The binder, an antibody Fv, covers a surface of quinol monooxygenase YgiN from Actinomycetes where a helical stretch runs beside several strands and their connecting loops.

Target sequence: MQVMIRCKVKPDEVARNLELLETVYEELESVQPDGLRYATFQLEDKVTFVAFVEMEDGPGVLRPLEAFQRYRATLDERCDEPSVMTMLHEVGSYRFH

Starting design: VH: QVQLQQSGPRLVRPSQTLSLTCAISGDSITNPDFPWNWIRQSPSRGLEWLGYTFYLSSFYNDYAVSVKSRITVNPDTSRNQFTLQLNSVTPEDTALYYCARNKQFSPLKYWGQGTLVTVSS VL: QSALTQPASVSGSPGQSITISCTGTSSDVMKLDGVSWYQQHPDKAPKVLLIYVSDRISGVSSRFSGSKSGNTASLTISGLQAEDQADYHCSSPSKTEPFVFGGGTKLTVL

Structure prediction before any mutation:
Amino acid sequence: MQVMIRCKVKPDEVARNLELLETVYEELESVQPDGLRYATFQLEDKVTFVAFVEMEDGPGVLRPLEAFQRYRATLDERCDEPSVMTMLHEVGSYRFH
Amino acid sequence: QVQLQQSGPRLVRPSQTLSLTCAISGDSITNPDFPWNWIRQSPSRGLEWLGYTFYLSSFYNDYAVSVKSRITVNPDTSRNQFTLQLNSVTPEDTALYYCARNKQFSPLKYWGQGTLVTVSS
Amino acid sequence: QSALTQPASVSGSPGQSITISCTGTSSDVMKLDGVSWYQQHPDKAPKVLLIYVSDRISGVSSRFSGSKSGNTASLTISGLQAEDQADYHCSSPSKTEPFVFGGGTKLTVL
């Protein structure tokens, strides 16, 4: 299954959000969980963050990821517009592997 | 403004099935941001998480190890509600039962009003 | 017994500060980085006060603060008031369950 997660971070929390995301990707590289693909983008406005997540067997793969849990649990408190998860239906993919 | 309204019987006999319903207003049970949980509280064990359901392309359920063999959480999208079924109850299942919603990986922020269920002969 | 241990009761007088502890007693919950604190008045559902050790939920008084040292998280209530008399619960995720609760602490304001 594939989801998009979008939020708008408070301007004075952006540096903290990027710091937490850095620890998330350090954890992902260390653990290398099976059945998870994850990418996060910051938009040109510097405050909007969009993530694309593919999970083969549902969100259980994320539960043991401590840095991810810390990032996610505090995210909405850093936001002007809280995170929203949207289901995706893949129409096509090129070199996104 | 999400609100959770509980209903169900308050007295259940041992060996029967405890069944409680939580009706949701102000949001959808299929909103993928929010798991829908059952929690109970008793003097001897305090607060105990029992299980949840949430929707992400389909419903995913998870249950506490202590009740996993006896519990089912049933979502009902047409009525925008979810039910707790706890089979083969004993007096140890006497507790105040709550439904509650959290955001994924966040604390339980919205709670139902609670239903005191007594299990006795 | 819960994997999170709290004292059964704590008391204090109006205007004092009190601290309620929550100690991890299992490897599943030894790291308390994700600890949350709930306040529960009689006949009411629990209400979240703090998340992730020290982050206050919007609308929660700054008299409530949290800290962690080793395997022990602490809730501190400064300037104790009569309405603070309630039960207090800590919670943390474990490796297998999203919510593990402490046994609860009854705070009495004398």
């Amino acid at each position: 299954m594939q989801v998009m997660i979008r939020c708008k971070v408070k301007p004075d929390e952006v540096a903290r959000n990027l710091e937490l995301l850095e620890t998330v990707y350090e954890e992902l590289e260390s653990v290398q969980p099976d059945g998870l693909r994850y990418a996060t983008f910051q938009l040109e406005d510097k405050v909007t963050f969009v993530a694309f997540v593919e999970m083969e067997d549902g969100p259980g793969v994320l539960r043991p990821l401590e840095a991810f849990q810390r990032y996610r649990a505090t995210l909405d408190e850093r936001c002007d517009e809280p995170s929203v998860m949207t289901m995706l239906h893949e129409v096509g993919s090129y070199r996104f592997h | 403004q999400v609100q959770l309204q509980q209903s169900g019987p308050r007295l259940v006999r041992p060996s029967q099935t405890l069944s409680l319903t939580c009706a949701i207003s102000g949001d959808s049970i299929t909103n993928p941001d929010f798991p829908w949980n059952w929690i109970r509280q008793s003097p001897s064990r305090g607060l105990e998480w029992l299980g949840y359901t949430f929707y992400l392309s389909s419903f995913y359920n998870d249950y506490a190890v202590s009740v996993k063999s006896r519990i089912t959480v049933n979502p009902d999208t047409s009525r925008n509600q979810f039910t707790l079924q706890l089979n083969s109850v004993t007096p140890e299942d006497t507790a105040l039962y709550y439904c509650a919603r959290n955001k994924q990986f966040s604390p339980l922020k919205y709670w139902g009003q609670g239903t005191l269920v007594t299990v006795s002969s | 017994q819960s994997a999170l241990t709290q004292p059964a009761s704590v008391s204090g007088s109006p205007g004092q500060s009190i601290t309620i502890s929550c100690t991890g007693t299992s490897s599943d919950v030894m790291k308390l980085d994700g600890v949350s604190w709930y306040q529960q008045h009689p006949d009411k559902a629990p209400k979240v006060l703090l998340i992730y050790v020290s982050d206050r939920i919007s609308g929660v008084s700054s008299r409530f603060s949290g800290s962690k040292s080793g395997n022990t998280a602490s809730l501190t209530i400064s300037g104790l008031q009569a309405e603070d008399q309630a039960d207090y619960h800590c919670s943390s995720p474990s490796k297998t369950e999203p919510f593990v609760f402490g046994g609860g602490t009854k705070l009495t304001v004398l």

Structures and outcomes alike are computer predictions, with nothing measured in a lab. Numbering is sequential along each chain. Binder residues are marked heavy-chain or light-chain, and all other numbered residues belong to the target. Each round is compared with the current lead, initially the starting design.

What does heavy-chain D33L do in CDR-H1?

The predicted effect is strongly negative. The aspartate rests against Val84 and Met85 and hydrogen-bonds to the Met85 backbone. Leucine is similar in size but cannot make that bond, which may be why the variant has no reliable docking position.

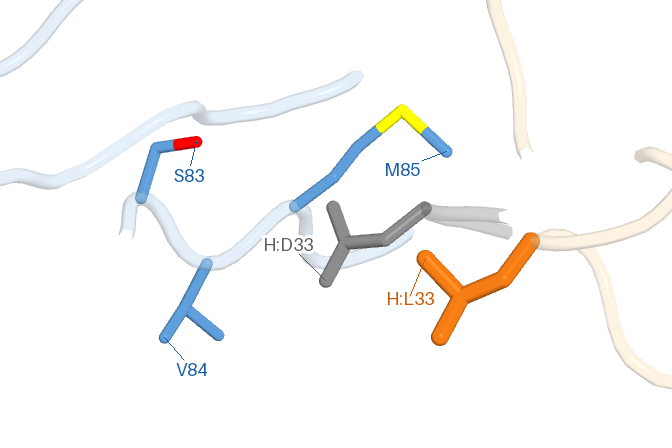
Heavy-chain D33L is shown with the old side chain in gray, the new one in orange, and target residues Ser83, Val84 and Met85 in blue. These views use one predicted model apiece and draw its polar contacts as dashes; the text counts only contacts that most of the models share.

How does heavy-chain K103R fare in CDR-H3?

It ranks far worse. The lysine forms a salt bridge with Asp76 and hydrogen-bonds to both the side chain and backbone of Ser83. Arginine keeps the charge, yet the modelled complex becomes uncertain, suggesting that its broad, flat tip fits these partners poorly.

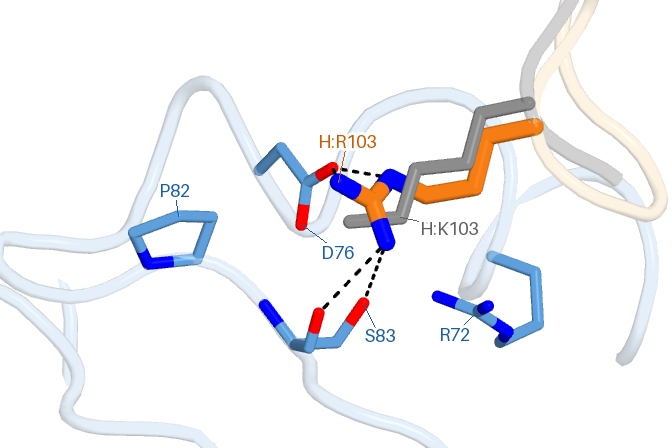
Heavy-chain K103R appears with target Arg72, Asp76, Pro82 and Ser83.

And heavy-chain K103N, at the same position?

Predicted binding is again greatly reduced, with no dependable placement. Asparagine removes a positive charge near Arg72, but it cannot form the salt bridge and is probably too short to replace lysine's other bonds.

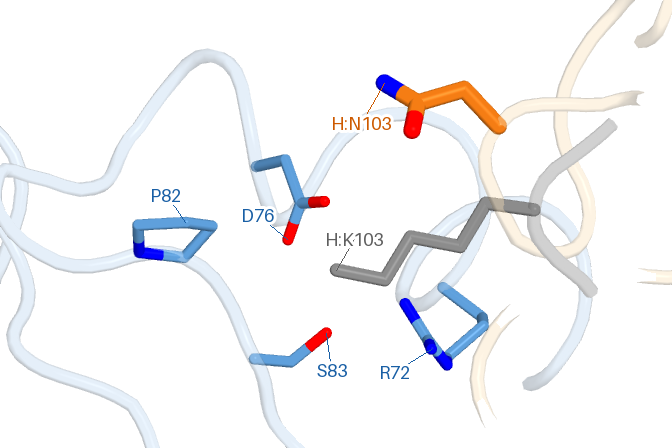
Heavy-chain K103N is laid onto the earlier design's pose beside target Arg72, Asp76, Pro82 and Ser83.

What comes of heavy-chain F54M in CDR-H2?

The variant is predicted to bind better and becomes the current lead. Phenylalanine lies against Pro59, whereas methionine only grazes it. Heavy-chain Tyr60 now meets Pro59, and light-chain Met30 reaches Pro64 and Glu66. Heavy-chain Leu56 loses Val3, while heavy-chain Lys103 no longer sits near the like charge of Arg72. The more flexible side chain may let its neighbors settle.

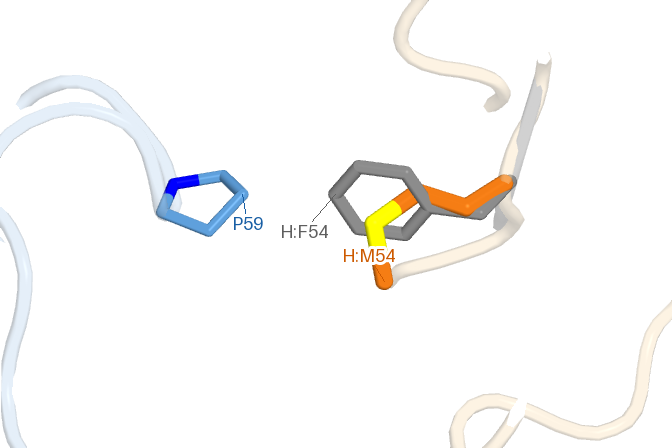
Heavy-chain F54M is drawn beside target Pro59.

What happens when heavy-chain D33F is paired with light-chain D33H in CDR-L1?

The pair is computed to be highly unfavorable. Histidine removes a negative charge near Glu66, while phenylalanine gives up the hydrogen bond to Met85, and no convincing complex emerges. The lost bond is a plausible cause, but this round cannot separate the mutations.

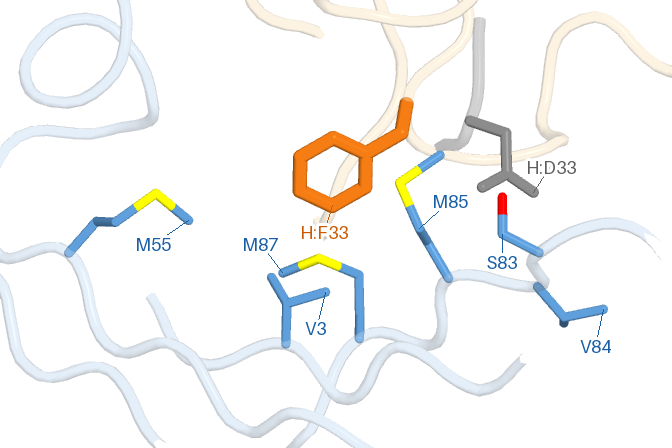
Heavy-chain D33F is shown among target Val3, Met55, Ser83, Val84, Met85 and Met87.

What is the effect of the framework mutation light-chain I51S?

Predicted binding is reduced. Isoleucine leans on Thr74, while the smaller, polar serine finds no lasting contact. This framework position appears to supply useful nonpolar surface.

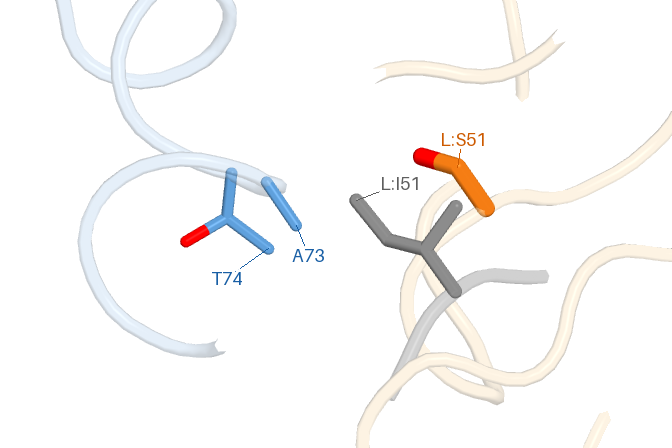
Light-chain I51S appears beside target Ala73 and Thr74.

How does heavy-chain S106D in CDR-H3 compare?

It ranks far worse. Serine only brushes Arg72 and Ala73, and with aspartate the binder cannot be placed reliably. Despite the nearby arginine, there may be too little room or water here for a larger, charged group.

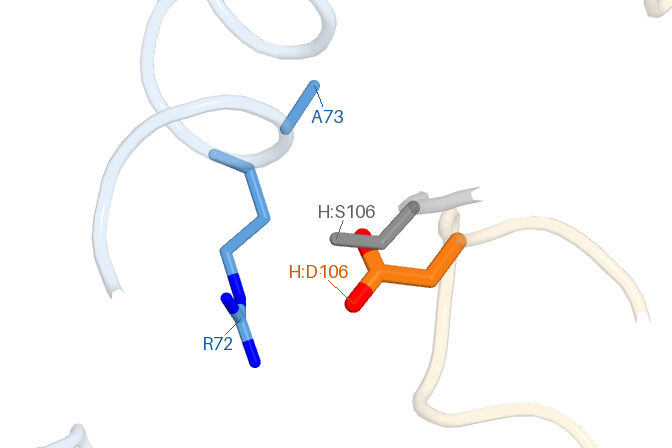
Heavy-chain S106D is drawn with target Arg72 and Ala73.

What follows from heavy-chain L56A in CDR-H2?

The predicted effect is strongly negative. Leucine covers a hydrophobic patch formed by Met1, Pro59 and Met87. Alanine probably leaves much of it unfilled, and the binder's position becomes uncertain.

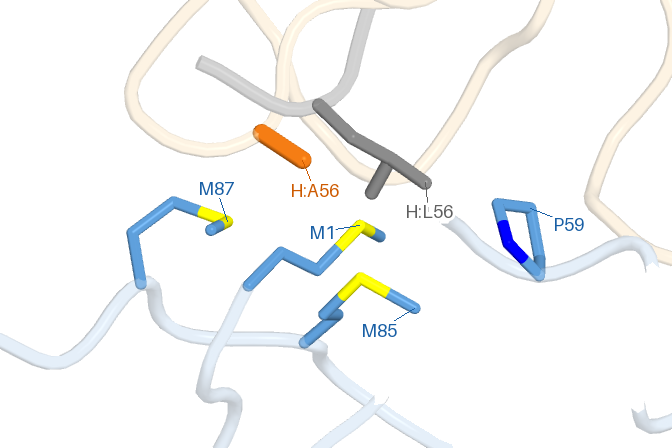
Heavy-chain L56A is shown with target Met1, Pro59, Met85 and Met87.

What about heavy-chain Y60N, further along that loop?

This variant is predicted to bind far worse. The tyrosine ring spreads across Met1, Gly58 and Pro59. Asparagine offers no comparable surface, which may explain the lack of a well-defined complex.

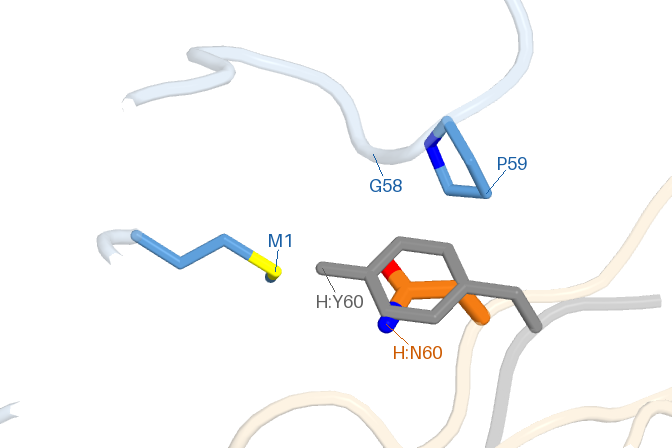
Heavy-chain Y60N appears with target Met1, Gly58 and Pro59.

Where does heavy-chain Y60T rank?

It ranks worse than the current lead, though the drop is smaller than with asparagine. Threonine holds none of tyrosine's contacts steadily, and light-chain Met30 loses Pro64 and Glu66. A short side chain seems unable to span the gap.

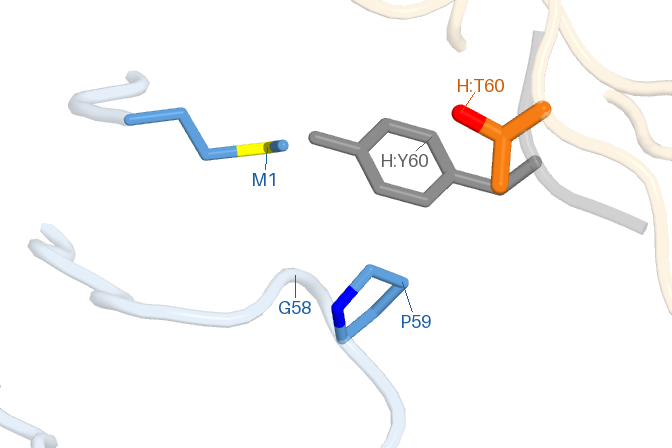
Heavy-chain Y60T is drawn against target Met1, Gly58 and Pro59.

And heavy-chain Y60W?

Predicted binding is improved, and the mutation is carried forward. Tryptophan keeps Gly58 and Pro59 and contacts Asp57 in place of Met1. Heavy-chain Leu56 loses Met87 and light-chain Met30 loses Pro64. Together, the variants here suggest that a broad aromatic face suits the exposed backbone around Gly58.

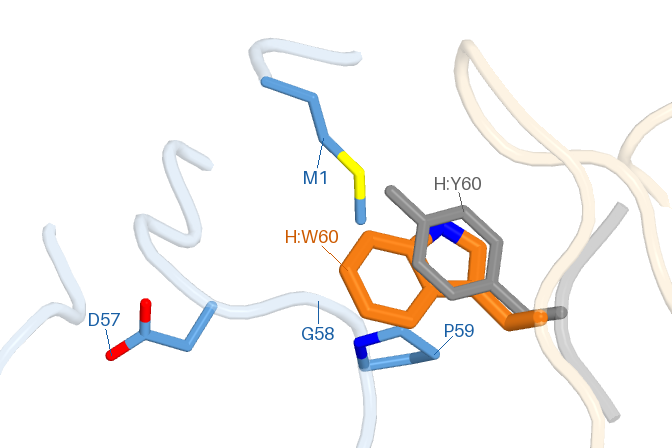
Heavy-chain Y60W is shown with target Met1, Asp57, Gly58 and Pro59.

What does heavy-chain S57G do in CDR-H2?

Its predicted effect is positive, making this the current lead. Serine lightly touches Met1 and Met87, and glycine only skims Met87, but neighboring heavy-chain Leu56 regains its packing there. Glycine may allow the loop to adjust.

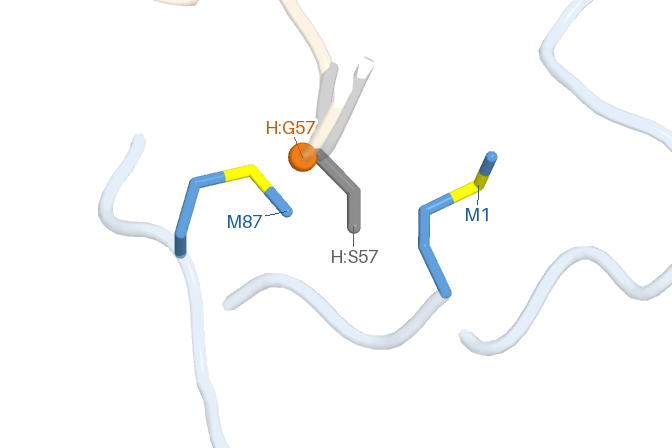
Heavy-chain S57G appears beside target Met1 and Met87.

How does heavy-chain Y55R fare in the same loop?

It is computed to be unfavorable. Tyrosine has only a glancing contact with Met87, and arginine has no stable partner on the target. So small a difference in contacts does not explain the result.

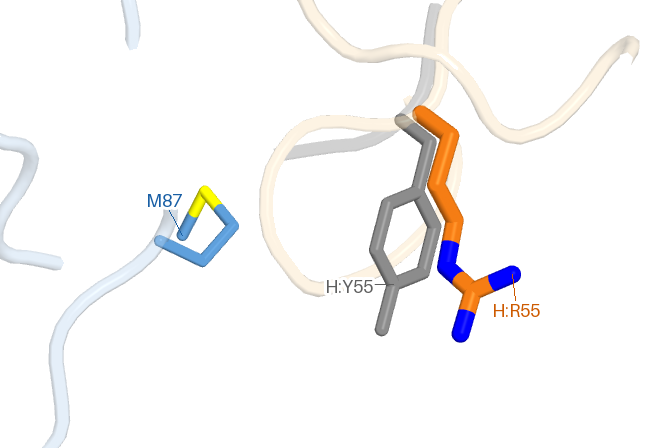
Heavy-chain Y55R is drawn beside target Met87.

What comes of heavy-chain Q104L in CDR-H3?

The variant is predicted to bind worse. Glutamine sits at the fringe of Pro59, Leu62 and Met85. Leucine presses against Pro59, but heavy-chain Trp60 loses that same residue, so the new contact may displace a more useful one.

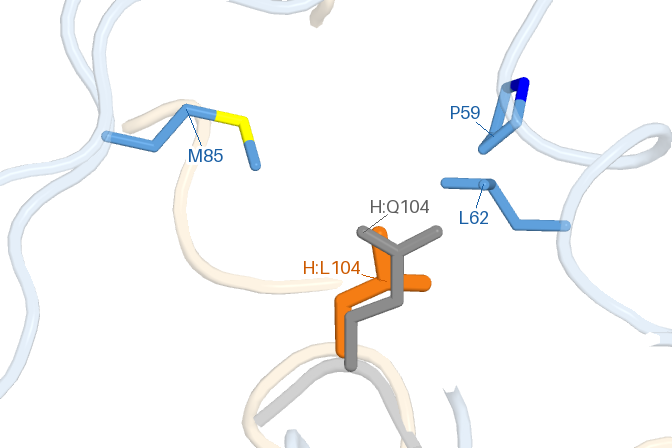
Heavy-chain Q104L is shown with target Pro59, Leu62 and Met85.

What is the effect of heavy-chain D33E in CDR-H1?

Predicted binding is greatly reduced. Glutamate retains the contacts with Val84 and Met85, including the backbone hydrogen bond, while heavy-chain Leu56 loses Met87. The extra methylene may nudge the binder out of register, though the contacts hardly account for so large a drop.

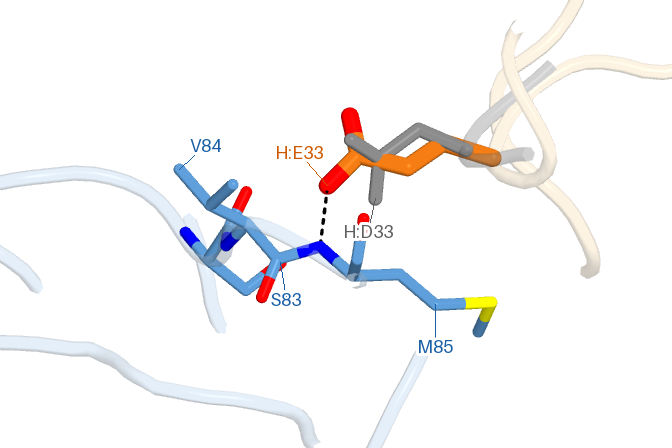
Heavy-chain D33E appears with target Ser83, Val84 and Met85.

What happens with heavy-chain W60Y and heavy-chain S106G together?

The combination ranks better, and both mutations enter the current lead. The restored tyrosine covers Met1, Gly58 and Pro59, as tryptophan does by this stage, but gives up Asp57. Glycine loses a hydrogen bond that serine now makes to the Ala73 backbone and only grazes that residue. Extra room or flexibility in CDR-H3 might help, but neither mutation is tested alone in this background.

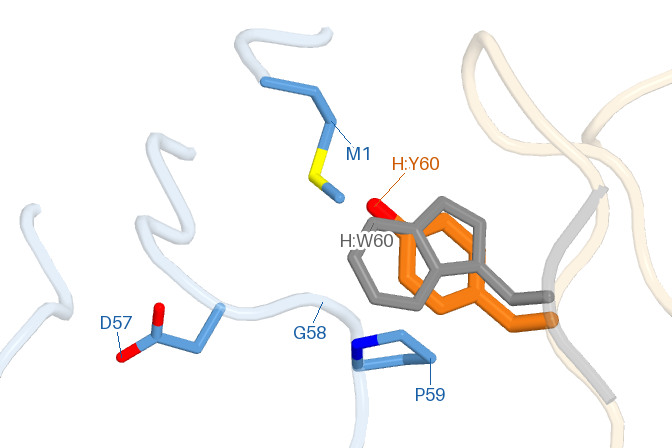
Heavy-chain W60Y is drawn with target Met1, Asp57, Gly58 and Pro59.

How does light-chain D55I in CDR-L2 compare?

It is computed to be favorable and is kept. Aspartate scarcely reaches Thr74, whereas isoleucine nestles against both Thr74 and Glu77. The gain plausibly comes from added packing and from removing a negative charge near the target's glutamate.

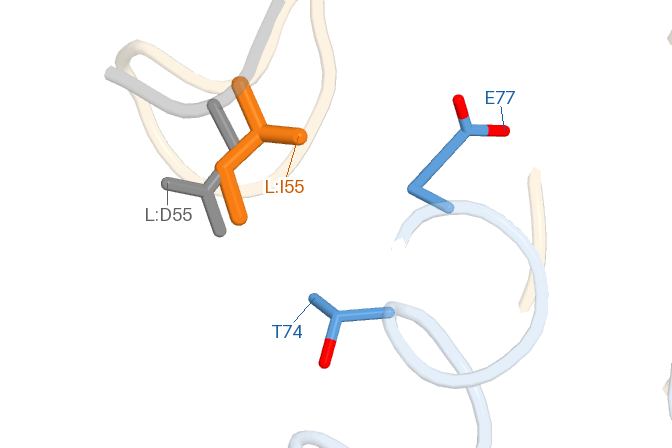
Light-chain D55I is shown beside target Thr74 and Glu77.

What follows from combining heavy-chain G106A with light-chain I51R?

The predicted effect is strongly negative, so neither is kept. Alanine loses glycine's faint contact with Ala73. Arginine trades packing against Thr74 for a hydrogen bond to the Ala73 backbone and a salt bridge with Glu77, while heavy-chain Lys109 loses its own bridge to Glu77. Light-chain Asp33 gains a bridge to Arg70, but light-chain Lys31 also comes near that positive charge. Heavy-chain Lys103 and heavy-chain Phe105 lose packing against Asp76 and Leu62, respectively. The new polar bonds seem to come at the expense of CDR-H3, and either mutation could be responsible.

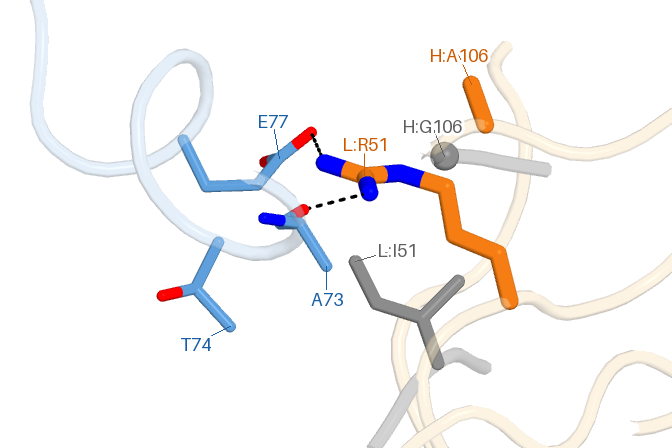
Light-chain I51R and heavy-chain G106A appear with target Ala73, Thr74 and Glu77.

Which design ranks best overall?

The one carrying heavy-chain F54M, S57G and S106G with light-chain D55I does. It is predicted to bind far better than the start, with a confidently modelled interface.

Its sequence: VH: QVQLQQSGPRLVRPSQTLSLTCAISGDSITNPDFPWNWIRQSPSRGLEWLGYTMYLGSFYNDYAVSVKSRITVNPDTSRNQFTLQLNSVTPEDTALYYCARNKQFGPLKYWGQGTLVTVSS VL: QSALTQPASVSGSPGQSITISCTGTSSDVMKLDGVSWYQQHPDKAPKVLLIYVSIRISGVSSRFSGSKSGNTASLTISGLQAEDQADYHCSSPSKTEPFVFGGGTKLTVL

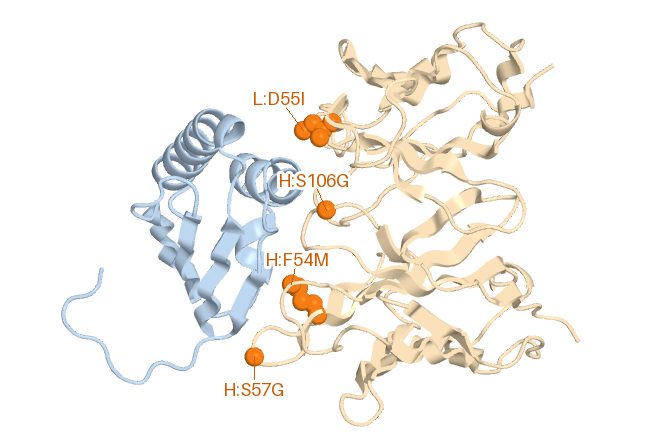
The whole final complex shows the target in pale blue and the binder in pale orange, with side chains that differ from the start as orange spheres.

What does this target want from a binder?

The predictions favor two precisely sized polar anchors: heavy-chain Asp33 at the Met85 backbone, and heavy-chain Lys103 between Asp76 and Ser83. Around Met1, Gly58 and Pro59 they favor hydrophobic heavy-chain Leu56 and an aromatic ring at heavy-chain position 60, with flexible heavy-chain Met54 and Gly57 nearby. Thr74 is best matched by nonpolar side chains, here light-chain Ile51 and Ile55. Heavy-chain position 106 appears to need a very small residue.

Other modelled contacts are untested by mutation. Heavy-chain Phe105 and light-chain Tyr52 lie against the helical stretch, while heavy-chain Asp62, heavy-chain Lys109 and light-chain Lys31 pair with Arg63, Glu77 and Glu66, respectively.

The predictions argue against replacing either anchor, even with the same charge, against swapping the main packing residues for small ones, and against placing aspartate at heavy-chain position 106 or arginine at heavy-chain position 55. They also disfavor new contacts that take a target residue away from an existing partner.